Engineer: This site on the ribonuclease VapC, from Actinomycetes, mixes charged side chains, greasy patches and exposed backbone. How can a nanobody cover the greasy parts while giving the polar groups partners to replace water?

The target sequence is: MFYCDTSALMKLVLEEAESTELKDFLRVEHVLASSEIVRTELVRGALRREPGAHRQVEEALRRVRLLTVNEARLTLAGTVPPIGLRSLDAIHLASALRLRDVLTAFVAYDLRLLDAASALGLPIASPGA

The starting nanobody is: QVQLQESGGGLVQAGGSLRLSCAASGSFLGIISMGWYRQAPGKQRELVAAIKVLGNTEYANSVKGRFTISRDNAANTVYLQMNSLKPEDTAVYYCNVQARGPGNRLKLYWGQGTQVTVSS

Predicted complex (target, then binder):
């Protein structure tokens, strides 16, 4: 199972330099995983760049299992190292840690987030970067 | 660093068969999946077949029933048996490999490609 953060999912919604390589990398998986926070982050990010992108967001999320943002997840996110991670990145990391036993890779593009994931023993990827 | 060596391409008449091979060598901690993509002139690269380390396979609809992907884990080699070839199968075929490298980082590696030409 691949866990994709918002920056990775955005490359499936809007065409970016990494999009082709990312799609090829993800193709062998039927279902992707992410956090429920992408329902807000992805829509807001996509509409900021392209009016009317709402349909592309819905299409991209069709194959994505969204993990609930509950108290246990938020509590873990509050303490995941390093403490300097942005709160939304920490929520992604805490969500991916929930899936560690089945995780093929944590897919992201921010170097600080990737370093944090790697330090916690998660396999990482940034296709096309 | 992973290196991919492809072989088995060539010219064949429609209805014929070819077997592609791709051997992975180099520095890696483990292979997650291996596969074949193809690109015809003026078209985008498309998945043909993939096989995961656990044996799960995926095929493009256009090749189901005609192509078979298999692998030899001991040799880190993937095969594509292509039967009942059609002129529309003409393309450059690329091996690809998802492999775990240093830092627990997965990467997708590509071969140089091998030409398959199916004459009518």
């Amino acid at each position: 199972m691949f866990y994709c953060d918002t920056s990775a999912l955005m490359k499936l919604v809007l065409e970016e330099a990494e999009s082709t390589e990312l799609k090829d990398f993800l193709r062998v998986e039927h279902v992707l995983a992410s956090s429920e926070i992408v329902r807000t982050e992805l829509v807001r990010g996509a509409l900021r760049r392209e009016p009317g992108a709402h349909r592309q967001v819905e299409e991209a999320l069709r194959r994505v299992r969204l993990l609930t943002v509950n108290e246990a997840r938020l509590t873990l996110a509050g303490t995941v190292p390093p403490i300097g991670l942005r709160s939304l990145d920490a929520i992604h990391l805490a969500s991916a840690l929930r899936l560690r036993d089945v995780l093929t890779a944590f897919v992201a593009y921010d170097l600080r987030l990737l370093d944090a994931a790697s330090a916690l023993g998660l396999p990482i990827a940034s296709p096309g970067a | 660093q992973v290196q991919l060596q492809e072989s088995g391409g060539g010219l064949v008449q429609a209805g014929g068969s070819l077997r592609l091979s791709c051997a992975a060598s180099g520095s890696f901690l483990g292979i997650i999946s291996m596969g074949w993509y193809r690109q015809a002139p003026g078209k985008q690269r498309e998945l043909v077949a993939a096989i995961k380390v656990l044996g799960n396979t995926e095929y493009a609809n256009s090749v189901k029933g005609r192509f078979t992907i298999s692998r030899d884990n001991a040799a880190n080699t993937v095969y594509l048996q292509m039967n009942s070839l059609k002129p529309e199968d003409t393309a450059v075929y690329y091996c690809n490999v998802q492999a775990r490298g240093p830092g627990n980082r997965l990467k997708l590696y590509w071969g140089q490609g091998t030409q398959v030409t199916v004459s009518s």

Analyst: Every structure and effect here is computed by a prediction model, not measured. Numbering runs sequentially along each chain, without an antibody scheme. Each trial alters the nanobody and is compared with the reference, the best design so far.

Engineer: Take R100E, G103Y and L108S in CDR3. R100 has no steady contact, G103 grazes target S118 and I124, and L108 rests on target D24 and F25. What is the predicted net effect on binding?

Analyst: A large net loss, with no reliable pose. The three substitutions cannot be judged separately.

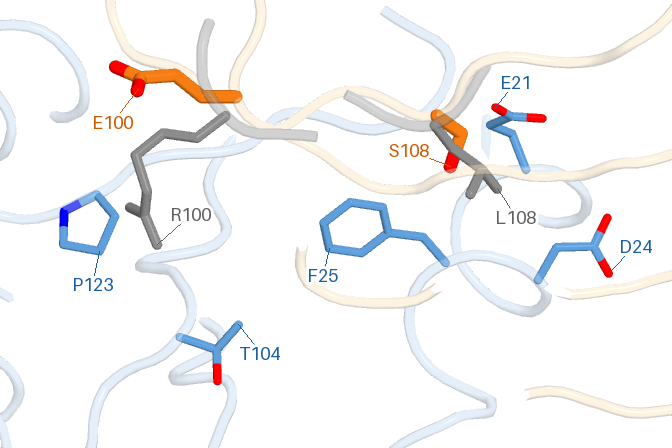
R100E and L108S overlaid on the earlier pose near target D24, F25 and P123, with old side chains gray, new ones orange and target residues blue. In every panel, a dashed line is a polar contact in that particular model; only those that persist from model to model count as bonds in the text.

Engineer: R105 in CDR3 lies against target I124 and hydrogen-bonds to target S126. Is R105S tolerated without loss of affinity?

Analyst: No, predicted affinity falls sharply, and the pose becomes uncertain. Serine is probably too short to do both jobs.

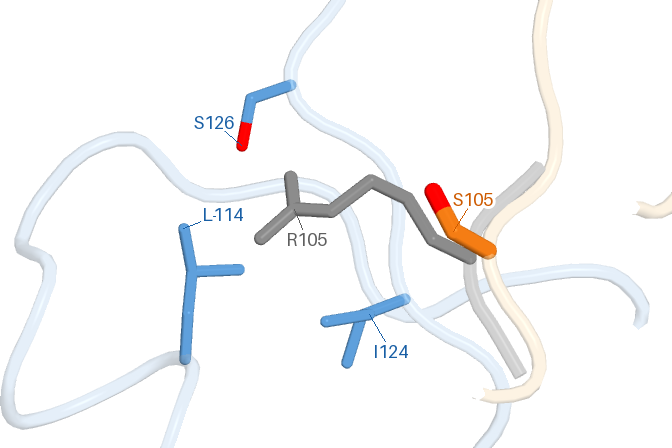
R105S beside target I124 and S126.

Engineer: K107 in CDR3 only brushes target F25. True or false: K107F makes a weaker binder.

Analyst: True, in the prediction. The phenylalanine finds no steady partner. Binder N104 gains a hydrogen bond to target L122's backbone while binder K52 loses one to target V28's, so the effect may be indirect.

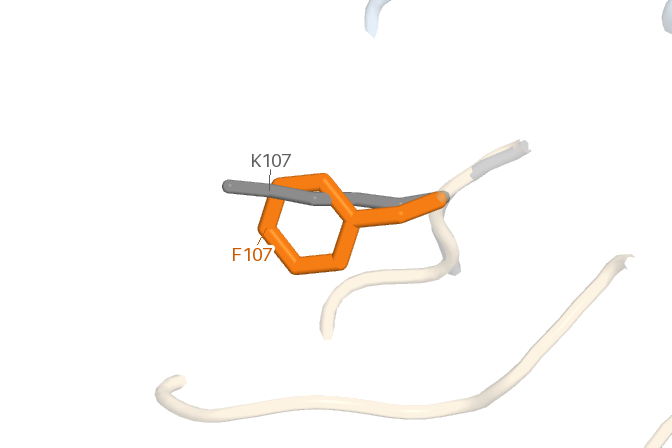
K107F, with no target residue close enough to draw.

Engineer: K52 in CDR2 touches target V28, bonds to its backbone and forms a salt bridge with target E29. N104 in CDR3 contacts target P123 and pairs backbones with target I124. Is K52V with N104I expected to enhance or reduce affinity?

Analyst: Expected to reduce it greatly, leaving no dependable pose. Valine cannot make lysine's salt bridge, but either substitution could be responsible.

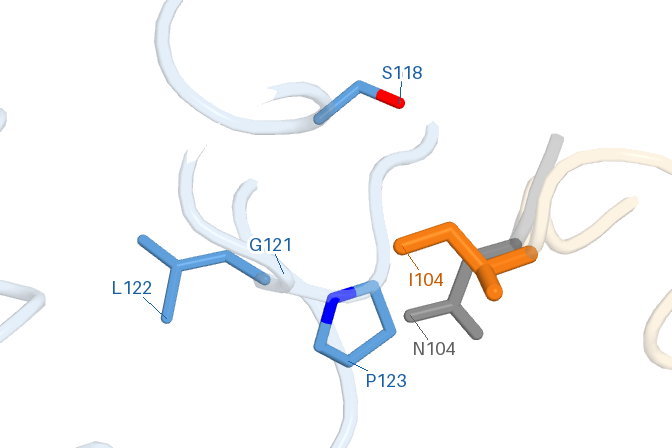
N104I near target G121, L122 and P123.

Engineer: Q98 in CDR3 rests on target F25 and hydrogen-bonds to its backbone. Is Q98M an upgrade when combined with R105L and L108Y, at the positions touching target I124 and S126, and target D24 and F25?

Analyst: No, it is a steep predicted downgrade, with no trustworthy pose. Removing two hydrogen-bonding side chains while adding bulk may be too much.

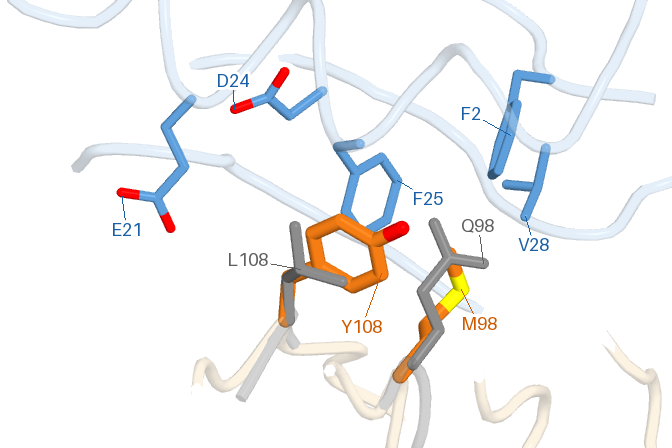
L108Y and Q98M near target D24, F25 and V28.

Engineer: Categorise R100Y, which replaces an arginine with no lasting target contact.

Analyst: Strongly affinity-enhancing in the model, and it becomes the reference. Y100 hydrogen-bonds to target T104's backbone and lies against target P123, while binder L106 shifts from target T104 to target F2 and A105. Tyrosine plausibly suits this spot by offering a ring for the proline and a hydroxyl for the backbone.

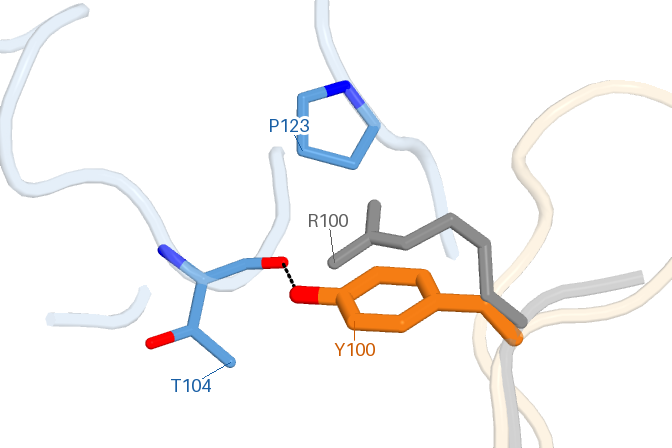
R100Y beside target T104 and P123.

Engineer: What is the net effect of Y100L, replacing that partner of target T104 and P123?

Analyst: A large predicted loss. Leucine makes no hydrogen bond and hardly reaches target P123, and polar contacts gained elsewhere do not compensate. Greasiness alone seems insufficient here.

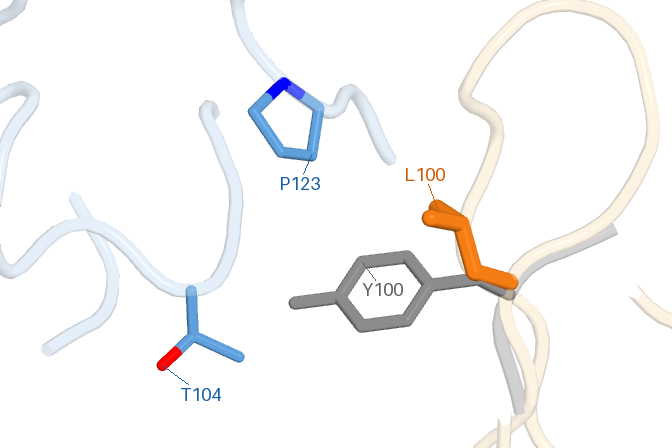
Y100L beside target T104 and P123.

Engineer: K107 skims target F25, and L108 now covers target E21, D24 and F25. Is K107N with L108S tolerated?

Analyst: No, predicted affinity drops. N107 still only skims target F25, and S108 keeps just that ring. New hydrogen bonds appear elsewhere, and neither substitution can be singled out.

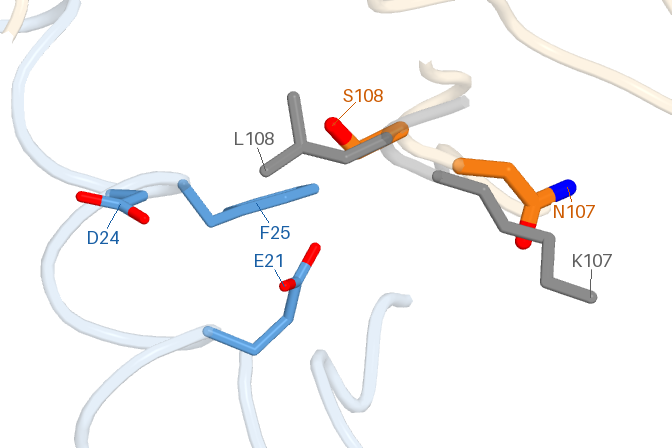
L108S and K107N near target E21, D24 and F25.

Engineer: L106 in CDR3 nestles against target F2, F25 and A105 and pairs backbones with target I124. True or false: L106F weakens binding when joined by Y100V and R105K, which alter the partners of target T104, P123, I124 and S126.

Analyst: True, it is predicted to be much weaker, without a credible pose. Losing the tyrosine could suffice, so this says little about the other two.

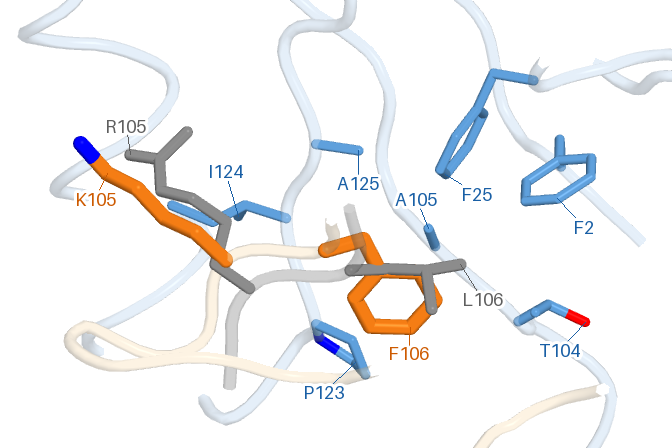
L106F and R105K near target F2, F25, A105 and I124.

Engineer: N104 sits on target P123 and shares a backbone bond with target I124. Should N104V enhance or reduce affinity?

Analyst: It is expected to reduce it greatly. Valine keeps both contacts, so they do not explain the drop. Perhaps a branched, nonpolar residue suits the loop poorly.

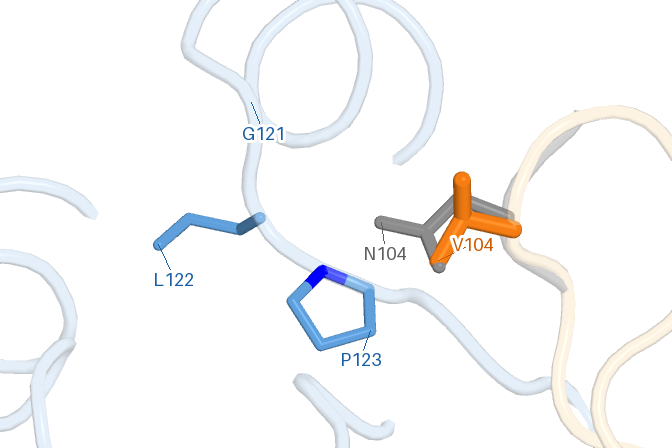
N104V near target G121, L122 and P123.

Engineer: I32 in CDR1 grazes target V28 and T104. Is I32Y an upgrade together with N104R, at that same position beside target P123 and I124?

Analyst: Yes, a predicted upgrade, and the new reference. Y32 hydrogen-bonds to target E29 and rests on target T104. R104 keeps the old contacts and adds a bond to target G121's backbone. Salt bridges also rearrange, with binder E58 gaining target R27 and binder R45 losing target D24. Longer polar reach may help at both positions, but the credit cannot be divided.

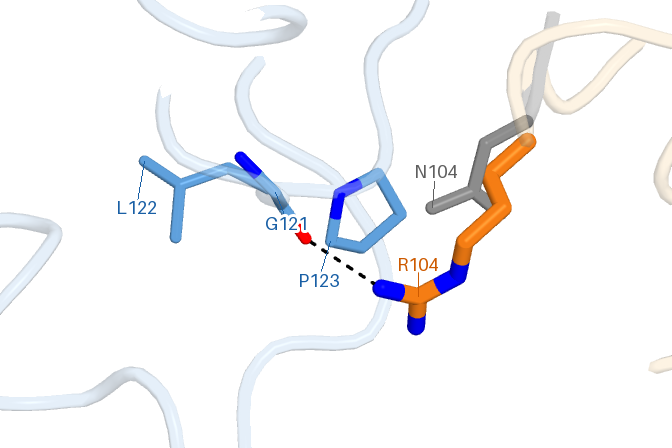
N104R near target G121, L122 and P123.

Engineer: Categorise R104W with L108K. R104 engages target G121, P123 and I124, and L108 touches target D24 and F25.

Analyst: Strongly affinity-reducing in the prediction, with no settled pose. Tryptophan may not reproduce arginine's backbone bond, or lysine may sit badly against target F25.

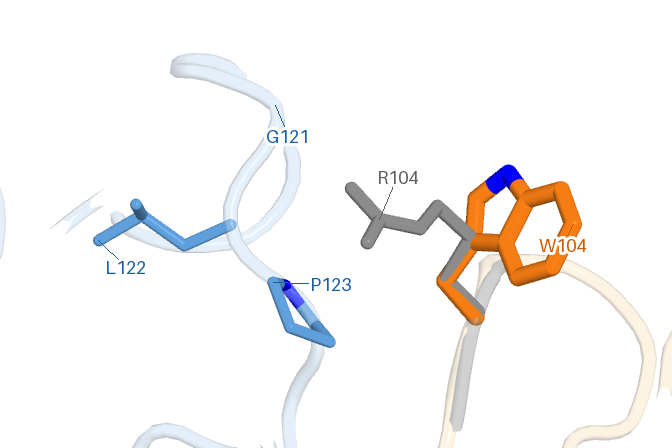
R104W overlaid on the earlier pose near target G121, L122 and P123.

Engineer: Q98 touches target F25 and bonds to its backbone. What is the net effect of Q98L?

Analyst: Essentially none is predicted, so the reference stays. Leucine gives up the bond but contacts both target F25 and V28, while binder Y37 loses hold of target D24. The extra nonpolar contact may offset those losses.

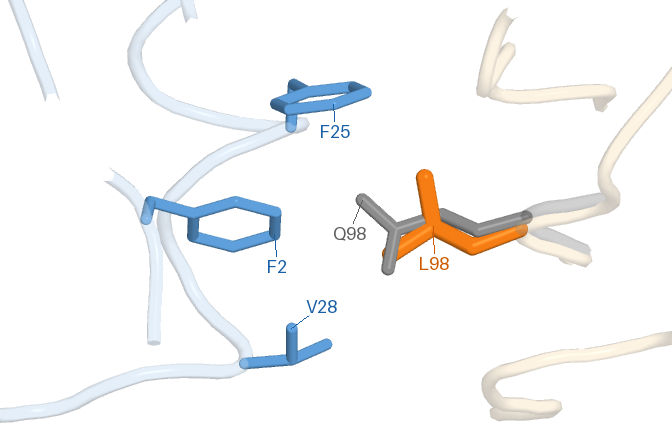
Q98L near target F2, F25 and V28.

Engineer: S33 in CDR1 and A50 in CDR2 both brush target V28, and L108 lies on target D24 and F25. Are S33K, A50H and L108N tolerated together?

Analyst: No, predicted affinity falls steeply and no convincing pose emerges. Two larger polar residues might crowd target V28, though L108N could also contribute.

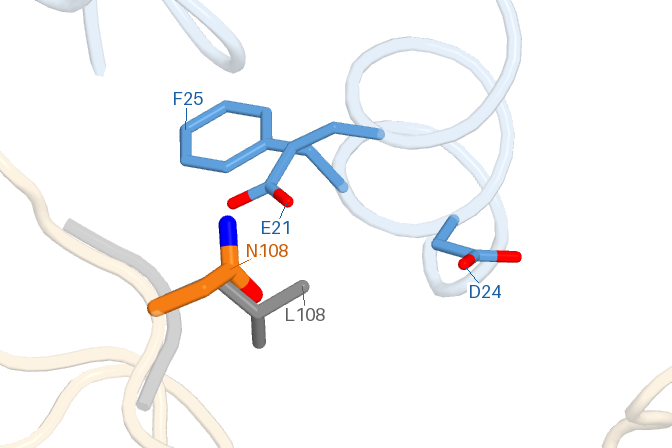
L108N overlaid on the earlier pose near target E21, D24 and F25.

Engineer: True or false: S33W with R105M weakens binding. S33 has only that light touch on target V28, while R105 holds target I124 and S126.

Analyst: True, the model has it weaker. W33 presses on target V28 and M105 on target I124 and A125, but the bond to target S126 disappears, as does binder Y37's to target D24. Added packing apparently fails to cover the cost.

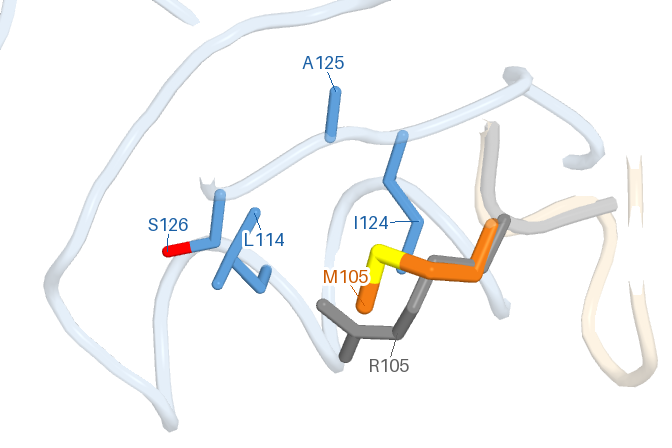
R105M near target I124, A125 and S126.

Engineer: Q98 and Y100 bond to the backbone of target F25 and T104, respectively, and L106 sits among target F2, F25 and A105. Are Q98N, Y100D and L106N together expected to enhance or reduce affinity?

Analyst: Expected to reduce it greatly, with the pose unresolved. Short polar side chains probably serve this greasy patch poorly, though none is tested alone.

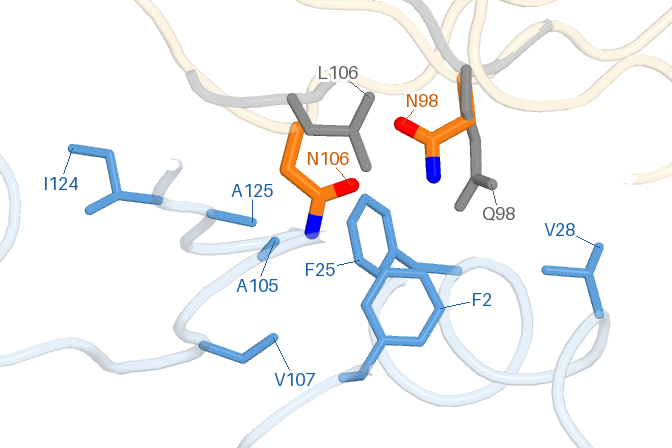
L106N and Q98N overlaid on the earlier pose near target F2, F25 and A105.

Engineer: E58 in CDR2 forms a salt bridge with target R27 and a hydrogen bond with target H30. S33 grazes target V28, and L108 covers target D24 and F25. Is S33A with E58D and L108S an upgrade?

Analyst: Yes, a predicted upgrade, and it becomes the reference. A33 still grazes target V28, D58 keeps only target H30, and S108 only target F25. In the framework, R45 regains its salt bridge to target D24 and W110 bonds to target E21. Smaller side chains may let the framework settle against that helix. L108S also appears in two losing combinations, so its own contribution is unclear.

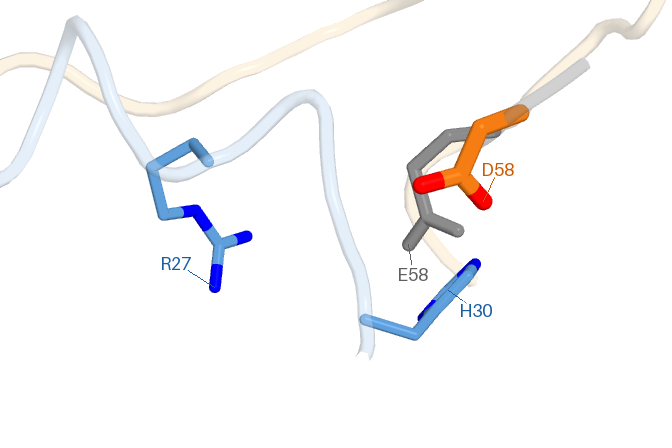
E58D beside target R27 and H30.

Engineer: Categorise R104G, replacing the arginine that contacts target G121, P123 and I124.

Analyst: Strongly affinity-reducing, by prediction. Glycine loses both hydrogen bonds and scarcely meets target P123 and I124, and binder D58 releases target H30. A more flexible loop may undermine the backbone pairing.

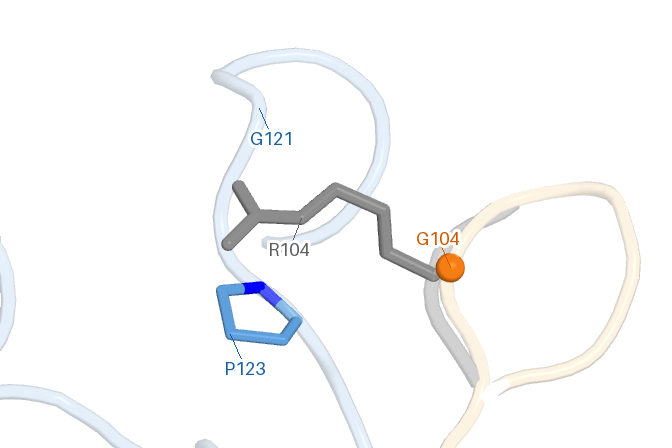
R104G near target G121 and P123.

Engineer: Which design comes out best overall?

Analyst: The one carrying I32Y, S33A, E58D, R100Y, N104R and L108S. It has a confidently modelled interface and is predicted to bind far better than the start.

Its sequence is: QVQLQESGGGLVQAGGSLRLSCAASGSFLGIYAMGWYRQAPGKQRELVAAIKVLGNTDYANSVKGRFTISRDNAANTVYLQMNSLKPEDTAVYYCNVQAYGPGRRLKSYWGQGTQVTVSS

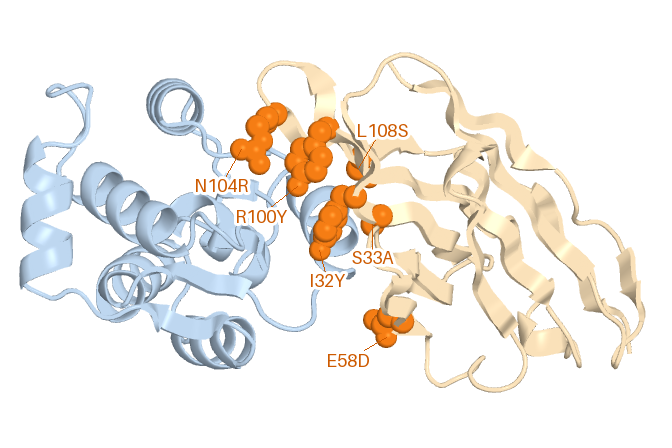
The final complex, with the target pale blue, the binder pale orange and side chains that differ from the start as orange spheres.

Engineer: What does this target want from a binder?

Analyst: The predictions favor a CDR3 that pairs backbones with target I124 and combines packing with hydrogen bonds. Single substitutions give the clearest support: tyrosine at binder position 100 for target T104 and P123, arginine at 105 for target I124 and S126, and a polar side chain at 104, where the best design has arginine. Position 98 accepts glutamine or leucine against target F25.

Less directly, they favor keeping binder L106 among target F2, F25 and A105, binder Y32 and K52 at target E29, an acid at 58 for target H30, and framework Y37, R45 and W110 around target D24. They argue against leucine at binder position 100, valine or glycine at 104, serine at 105 and phenylalanine at 107.